Designing an antibody Fv against a DUF2794 domain

The surface this Fv covers, on a DUF2794 domain-containing protein from Alphaproteobacteria, centers on a set of strands mixing hydrophobic and charged side chains, flanked by loops and the edge of a helix. No experiment is involved: all structures and binding effects are computed predictions.

Target sequence: MSHMNVTRKQTKAFYFSRAELSVILSAYATRVANSDWRDYALDHIANCAIFSIFRHTHEQPLFTIEKHRQKGKDKALFMLRDRQKILFKGTKLSDLISYLHRLPRLVK

Starting Fv: VH: EVKLVESGGGLVQPGGSLKLSCAASGITISSYGFSWVRQTPEKRLEWVAYINYNGKYIYYPDTVKGRFTISRDNAKNSLYLQMSSLRSEDTAMYYCARLRFSLSKSGRASVWGAGTTVTVSS VL: DIQMTQSPSSLSASLGGKVTITCKASQDVGYLVAWYQHKPGKGPRLLIQYGVKQQPDIPSRFTGSGSGRDYSFSISNLEPEDIAIYYCLQYPGYLTFGGGTQLEIK

Computed backbone of the complex, before any changes:
């Protein structure tokens, strides 16, 4: 299956834009004074960008904010995860941030 | 001190298989995504595999997809690269690495091992 | 796939001098570029990530500039320990390294 009727296309780079990252970092900074959020990390690979929020860097992330390329769609999919489940899915980062703001400041 | 130690390299014939290991100390790998990167004899660096902190996201370039499998064993604080159908162009020094574009101030944005050599030759 | 074209492939310079190495991406990669130093027997060492604050233990004589598709990296006040291979790296999509630049001190 070396060649079909499909030509290889150059995929556009996929990452948090500077504007998106600024919004995420601002939301993080607002929470760090009043929560268990102590560190963060940013990973980019393939069709995914992941902002991880940690209580301690030796533990699994408390939350991840993820941007995913969707097959055949123009809009990226934003997800908020905790250690157990997806808390939010949507195509607007602003909606994810609004949801994040409404989460309880303390976790058990 | 954070440390990554690769092992399992060696001489193998074309078509053969080999499993590389990466033992981590000074960190709990369950918090991090990791990559395998190789340096060819021509001194080019090529990324060959990625696995995220919980194994949910795994990626390979087309050059090794279907032949290489990255895995993690968080209980052993170790990462692995299973290589099969090896070719002469897979000859390289293989590094285990944590490659983040990190904004963290911890100084842990990039951690690499010293590498293990794989030679694919008849 | 994104290509990173790194120039030059090798470079010779005098102690105390300055060198500049460039990488051009095949498309806009934003700020998601880094520069690595690699010496034999060791893993690569991160020197610069664009769009973030200076790494704490990296001497200020290592500098970088660029945006979009075009990135440059300079070493001033060259020292003997700067003999190494230098690589750019872009993160979006699949991680892609430049072809490398061997620095010699004469």
């Amino acid at each position: 299956m070396s060649h079909m009727n499909v030509t290889r296309k150059q995929t556009k780079a996929f990452y948090f834009s500077r504007a998106e990252l600024s919004v995420i970092l601002s939301a993080y900074a607002t929470r760090v004074a009043n929560s268990d959020w102590r560190d963060y990390a940013l990973d980019h690979i393939a069709n995914c960008a992941i902002f991880s929020i940690f209580r301690h860097t030796h533990e699994q992330p408390l939350f991840t904010i993820e941007k995913h390329r969707q097959k055949g769609k123009d809009k990226a999919l934003f997800m908020l995860r905790d250690r157990q489940k997806i808390l939010f899915k949507g195509t607007k980062l602003s909606d994810l941030i609004s949801y994040l703001h409404r989460l309880p400041r303390l976790v058990k | 001190e954070v440390k990554l130690v690769e092992s399992g390299g060696g001489l193998v014939q074309p078509g053969g298989s080999l499993k590389l290991s990466c033992a981590a100390s000074g960190i709990t790998i369950s918090s991090y995504g990791f990559s395998w990167v190789r340096q060819t004899p021509e001194k080019r660096l090529e990324w060959v595999a990625y696995i995220n902190y919980n194994g949910k996201y795994i990626y390979y370039p087309d050059t090794v997809k279907g032949r290489f499998t990255i895995s993690r064993d968080n209980a052993k604080n170790s990462l692995y690269l299973q290589m099969s159908s090896l070719r002469s162009e897979d000859t390289a020094m293989y590094y285990c690495a944590r490659l983040r574009f990190s904004l963290s101030k911890s100084g842990r944005a990039s951690v690499w091992g010293a590498g293990t050599t794989v030679t694919v030759s008849s | 796939d994104i290509q990173m074209t790194q120039s030059p492939s090798s470079l010779s310079a005098s102690l105390g001098g300055k060198v500049t190495i460039t990488c051009k991406a095949s498309q806009d990669v934003g700020y998601l570029v880094a520069w690595y130093q690699h010496k034999p027997g060791k893993g690569p060492r991160l020197l610069i990530q664009y769009g973030v604050k200076q790494q704490p233990d990296i001497p200020s004589r290592f500098t970088g500039s660029g945006s979009g598709r075009d990135y440059s990296f300079s070493i001033s006040n060259l020292e003997p320990e700067d003999i190494a291979i230098y690589y750019c790296l872009q993160y979006p999509g699949y991680l892609t390294f430049g072809g490398g630049t061997q620095l010699e001190i004469k």

Numbering runs sequentially along each chain rather than following an antibody scheme. The heavy chain meets the target's strands and its T57–P61 loop, while the light chain lies over the Q10–L21 stretch and A46. Each mutant is made from the current lead, initially the starting Fv, and compared with it.

1. Problem: What does light-chain Y31F, in CDR-L1, do? Solution: Computed binding is essentially unchanged, and the lead stays. Tyrosine hydrogen-bonds to the backbone of target F16 and packs against target R18 and L21. Phenylalanine keeps only R18, and light-chain P92 loses target A13. The hydroxyl appears dispensable while a ring remains.

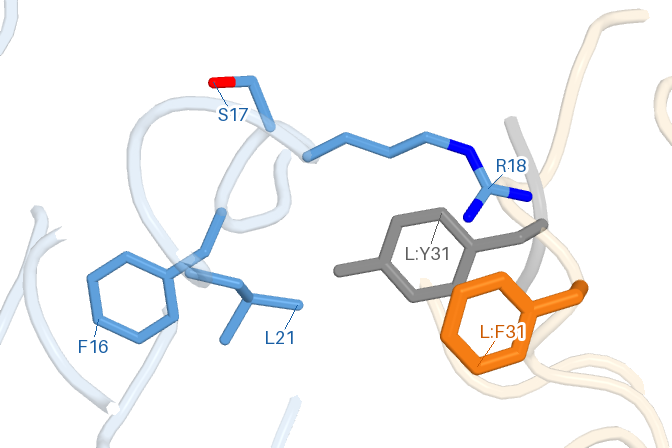
Light-chain Y31F near target F16, R18 and L21, with the old side chain gray, the new one orange and target residues blue. Throughout, dashed lines are the polar contacts of just the one model drawn; only those that persist from model to model count as bonds in the text.

2. Problem: How does light-chain Y94I, in CDR-L3, fare? Solution: It ranks far worse and is dropped. Tyrosine rests against target A46, whereas the mutant has no reliable placement, so its contacts cannot be read. A branched aliphatic side chain may be a poor substitute for a flat ring here.

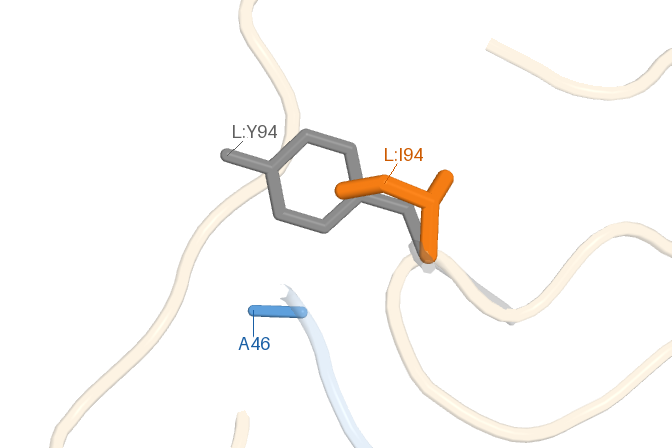
Light-chain Y94I beside target A46, overlaid on the lead's pose.

3. Problem: What follows from light-chain G93S, also in CDR-L3? Solution: The predicted effect is negative, so glycine stays. Its backbone hydrogen-bonds to that of target A46. Serine loses this bond and only grazes target T11 and A13, while light-chain Q27 stops packing against A13. Glycine probably allows a close approach or a backbone shape that a side chain hinders.

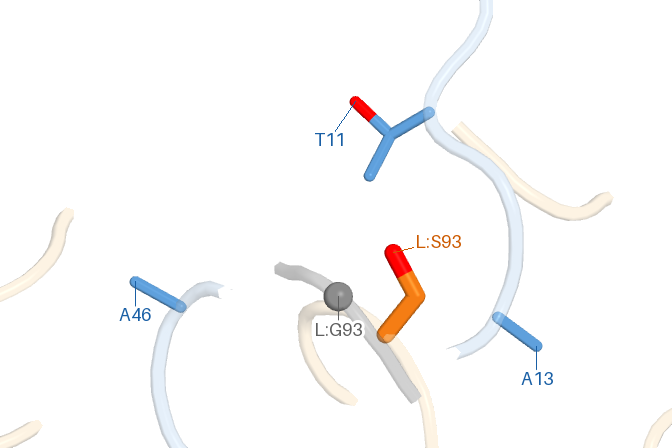
Light-chain G93S with target T11, A13 and A46.

4. Problem: What happens when heavy-chain Y57F (CDR-H2), heavy-chain L103S (CDR-H3) and light-chain G30K (CDR-L1) are combined? Solution: The calculation strongly disfavors the mutant, which is set aside. In the lead, Y57 packs against target I50, E66 and H68 and hydrogen-bonds to target E66 and R81. L103 touches target L21 and Y40, with a backbone bond to Y40, and G30 brushes target Y15. The mutant cannot be placed with confidence. It removes a hydroxyl, shrinks a hydrophobic side chain and adds a charge, so blame cannot be assigned.

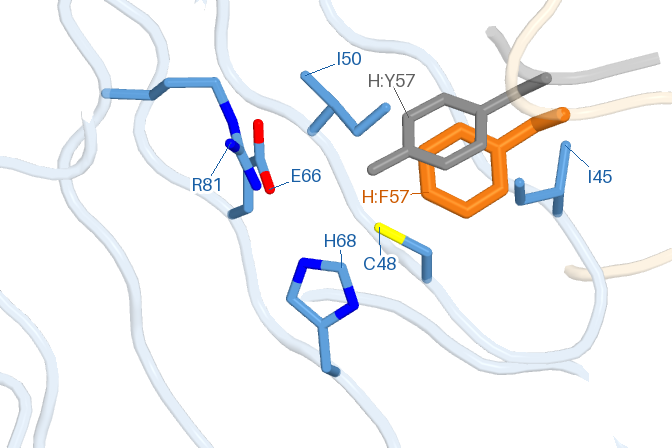
Heavy-chain Y57F among target I50, E66, H68 and R81.

5. Problem: Where does heavy-chain Y50M, in CDR-H2, leave the design? Solution: Computed binding goes down, and the lead is kept. Tyrosine packs against target I45; methionine finds no consistent partner, and the Fv adopts a different pose. A rigid ring may support that hydrophobic patch better than a flexible chain.

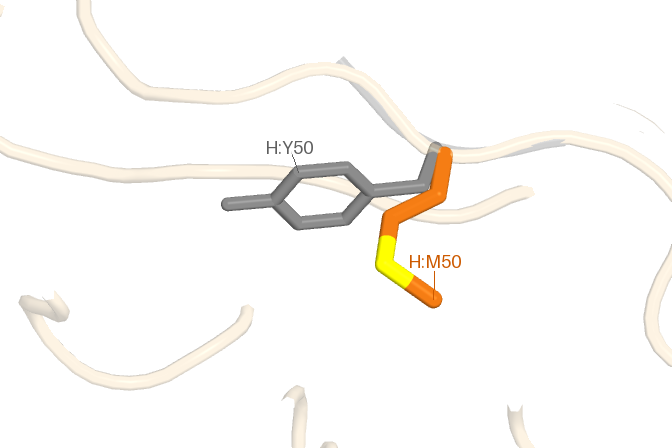
Heavy-chain Y50M, with the lead overlaid on the mutant's pose and no target residue near enough to draw.

6. Problem: And light-chain Y94L? Solution: This mutant ranks worse and is not kept. The tyrosine that met target A46 is gone, and the pose is too uncertain to show what leucine does. With both leucine and isoleucine disfavored, hydrophobicity alone seems insufficient at this position.

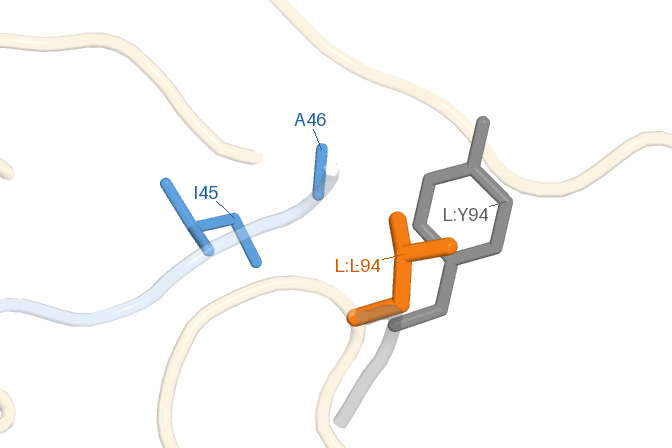
Light-chain Y94L near target I45 and A46, overlaid on the lead's pose.

7. Problem: What is the effect of heavy-chain K56R, in CDR-H2? Solution: It is predicted to stabilize the complex and becomes the current lead. Both lysine and arginine pack against target R81, placing like charges close together, so the contacts do not explain the gain. Arginine's flat guanidinium group spreads its charge and can stack on another arginine, which may make this proximity easier.

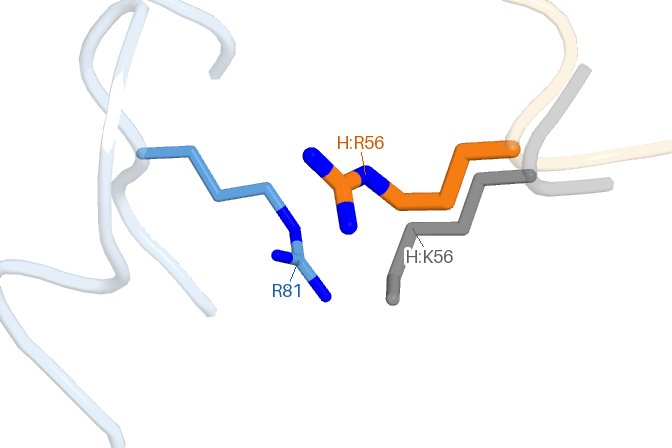
Heavy-chain K56R beside target R81.

8. Problem: How do heavy-chain T28G (CDR-H1), Y57A (CDR-H2) and S102R (CDR-H3) behave together? Solution: Computed binding falls steeply, and none is retained. In the lead, T28 touches target H58, Y57 makes its packing and polar contacts around target E66, and S102 skims target Y40 and L42. No dependable pose emerges for the mutant. Lost side-chain contacts or crowding by arginine could each be responsible.

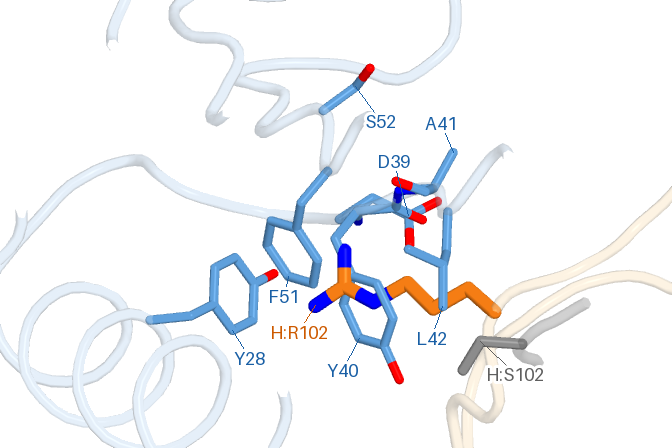
Heavy-chain S102R near target D39, Y40, A41 and L42, overlaid on the lead's pose.

9. Problem: What about light-chain G93F? Solution: The predicted effect is strongly negative, and glycine remains. The mutant's placement is unresolved, so the fate of the backbone bond to target A46 cannot be seen. Serine costs something here and phenylalanine much more, consistent with a site that has little room for a side chain.

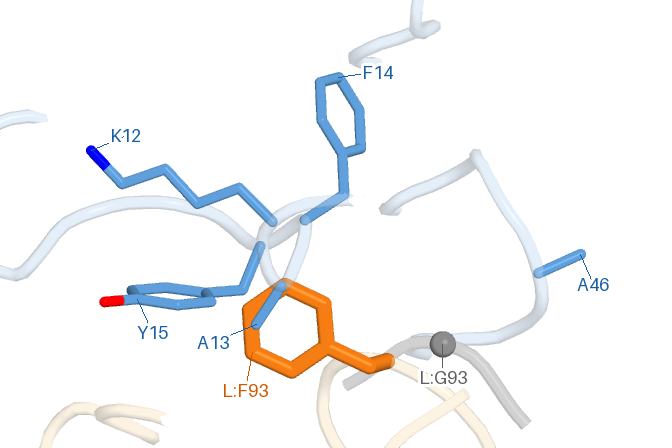
Light-chain G93F near target A13, Y15 and A46, overlaid on the lead's pose.

10. Problem: What comes of heavy-chain T28E and S30R (CDR-H1) with heavy-chain R100N (CDR-H3)? Solution: The mutant ranks better, and all three mutations enter the current lead. E28 packs against target H58, as threonine did. S30 only skirted the target's H58–P61 stretch, whereas the longer R30 hydrogen-bonds to the H58 backbone and lies against target E59, whose charge should suit it. R100 touched target A41 and bonded to the target's Y40 backbone; N100 instead meets target D43. The credit belongs to the set, since none is tested alone.

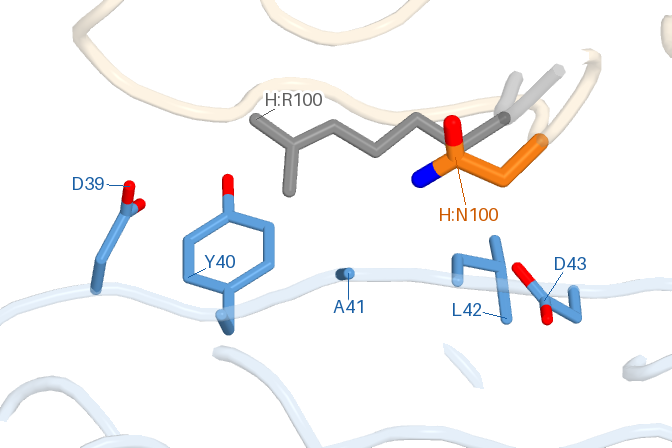
Heavy-chain R100N along the target's D39–D43 segment.

11. Problem: How does heavy-chain L103V, in CDR-H3, compare? Solution: Computed binding goes up, making this the current lead. In the preceding lead, leucine only packs against target Y40. Valine keeps that contact and also pairs its backbone with that of Y40, while light-chain Y50 gains contact with target L42. Valine favors extended backbones, which may help the loop align with the target strand.

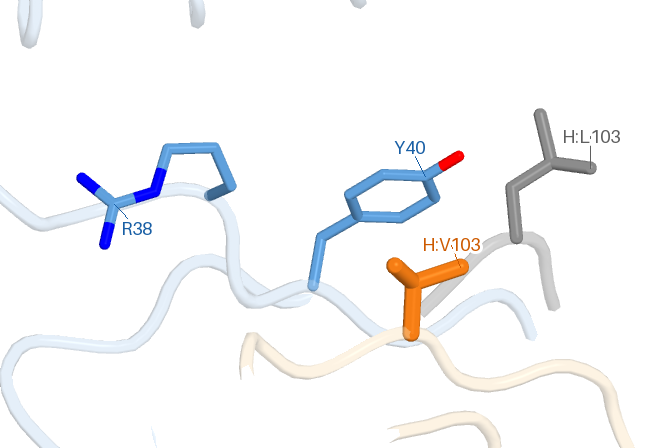
Heavy-chain L103V near target R38 and Y40, with the preceding lead overlaid on the mutant's pose.

12. Problem: What does heavy-chain N100Y do? Solution: The ranking hardly moves, so asparagine stays. Both residues pack against target D43 and hydrogen-bond to the backbone of target H44. Tyrosine adds packing against H44, but heavy-chain F101 and light-chain Y50 stop packing against target L42. The gain and the losses may cancel.

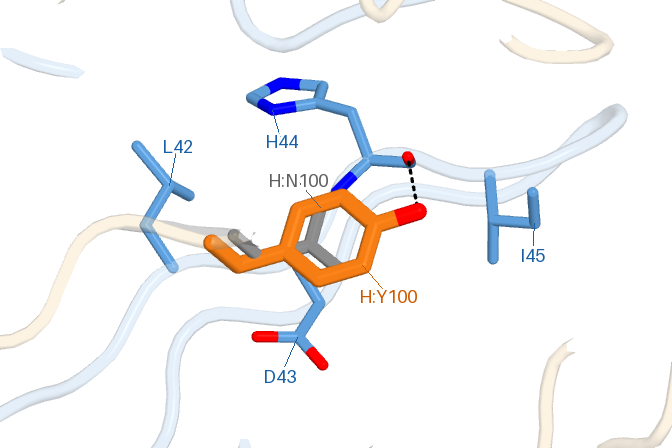
Heavy-chain N100Y with target L42, D43, H44 and I45.

13. Problem: What results from heavy-chain Y53H (CDR-H2) with light-chain G30R and Y31L? Solution: The set is predicted to destabilize the complex greatly and is discarded. In the lead, Y53 lies against target Q60 and P61, G30 grazes target Y15, and Y31 engages target F16, R18 and L21. None of the replacements holds a consistent contact, and the pose shifts. Heavy-chain F101 also loses target Y40, light-chain Q27 its bond to target T11, and light-chain L32 its packing against target H44. This mutant cannot separate the three effects.

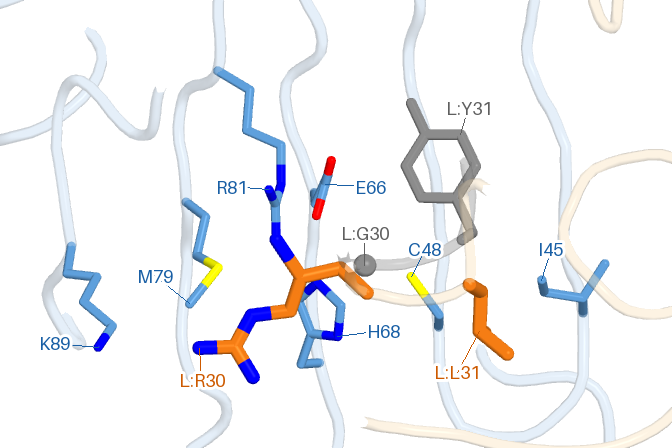
Light-chain Y31L and G30R, with the lead overlaid on the mutant's pose and target residues including I45, E66, H68 and R81.

14. Problem: What does light-chain Y31L do alone? Solution: It is disfavored by the calculation and is not adopted. Leucine maintains none of tyrosine's contacts with target F16, R18 and L21. Heavy-chain S104 gains a hydrogen bond to target D39 and light-chain I2 touches target A13, but heavy-chain F101 and V103 stop packing against target Y40, and light-chain Y50 loses target L42. Since phenylalanine was tolerated in the starting Fv, the ring seems to matter more than the hydroxyl.

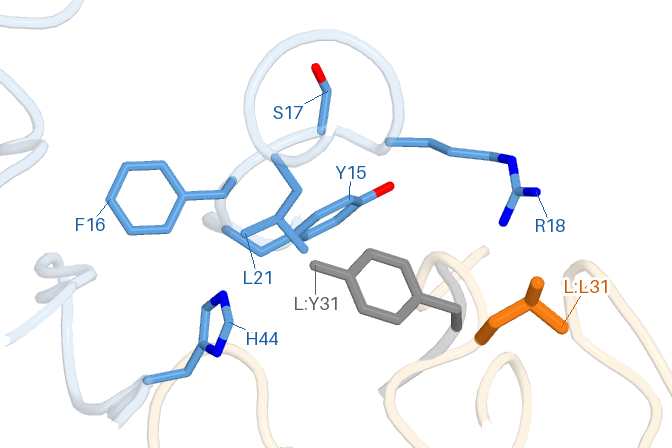
Light-chain Y31L near target F16, R18 and L21.

15. Problem: How does light-chain G30L fare? Solution: It ranks far worse, leaving the lead unchanged. Leucine packs against target Y15, which glycine only brushes, but light-chain Y31 loses its bond to the backbone of target F16 and light-chain Y50 loses target L42. The new side chain probably disturbs the loop's fit. This could also apply to the mutants carrying lysine or arginine here, though they contain other mutations.

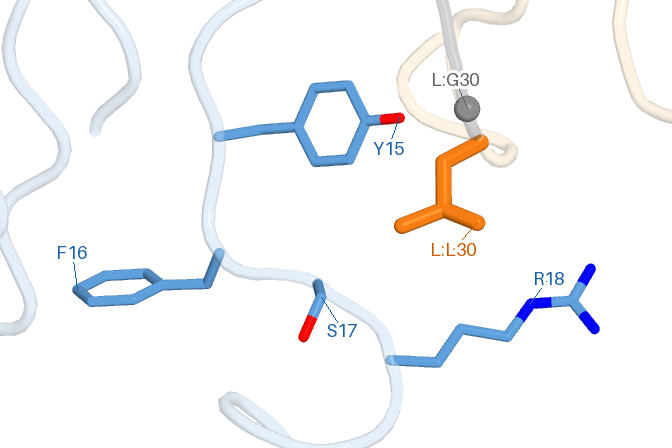
Light-chain G30L near target Y15, F16, S17 and R18.

The best design overall is mutant 11, carrying heavy-chain T28E, S30R, K56R, R100N and L103V. It ranks far better than the starting Fv, and its interface is predicted with confidence.

Final Fv: VH: EVKLVESGGGLVQPGGSLKLSCAASGIEIRSYGFSWVRQTPEKRLEWVAYINYNGRYIYYPDTVKGRFTISRDNAKNSLYLQMSSLRSEDTAMYYCARLNFSVSKSGRASVWGAGTTVTVSS VL: DIQMTQSPSSLSASLGGKVTITCKASQDVGYLVAWYQHKPGKGPRLLIQYGVKQQPDIPSRFTGSGSGRDYSFSISNLEPEDIAIYYCLQYPGYLTFGGGTQLEIK

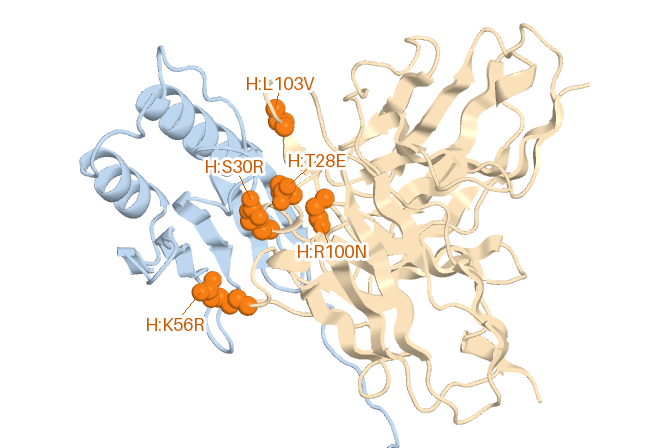
The final complex, with the target pale blue, the binder pale orange and side chains that differ from the start as orange spheres.

What does this target want from a binder? The predictions favor backbone pairing along its central strand: heavy-chain V103 with target Y40, heavy-chain F101 with target L42, and light-chain G93 with target A46 just beyond. Valine is preferred to leucine at heavy-chain 103, while asparagine and tyrosine serve about equally at heavy-chain 100. In the final model, target D43 takes a salt bridge from heavy-chain R98 and a hydrogen bond from heavy-chain Y50.

Around this core, the predictions favor aromatic rings: heavy-chain Y50 against target I45, light-chain Y94 against target A46, and tyrosine or phenylalanine at light-chain 31 against target R18. Heavy-chain Y57 provides both packing and hydrogen bonds around target E66, though it is never mutated alone. Arginine is preferred to lysine at heavy-chain 56, beside target R81. Heavy-chain E28 and R30 suit the target's H58–E59 loop, with support only as a set with heavy-chain N100.

The predictions argue against replacing those rings with aliphatic side chains, and against adding side chains at light-chain G30 or G93, where even a new contact can come at the expense of the surrounding fit.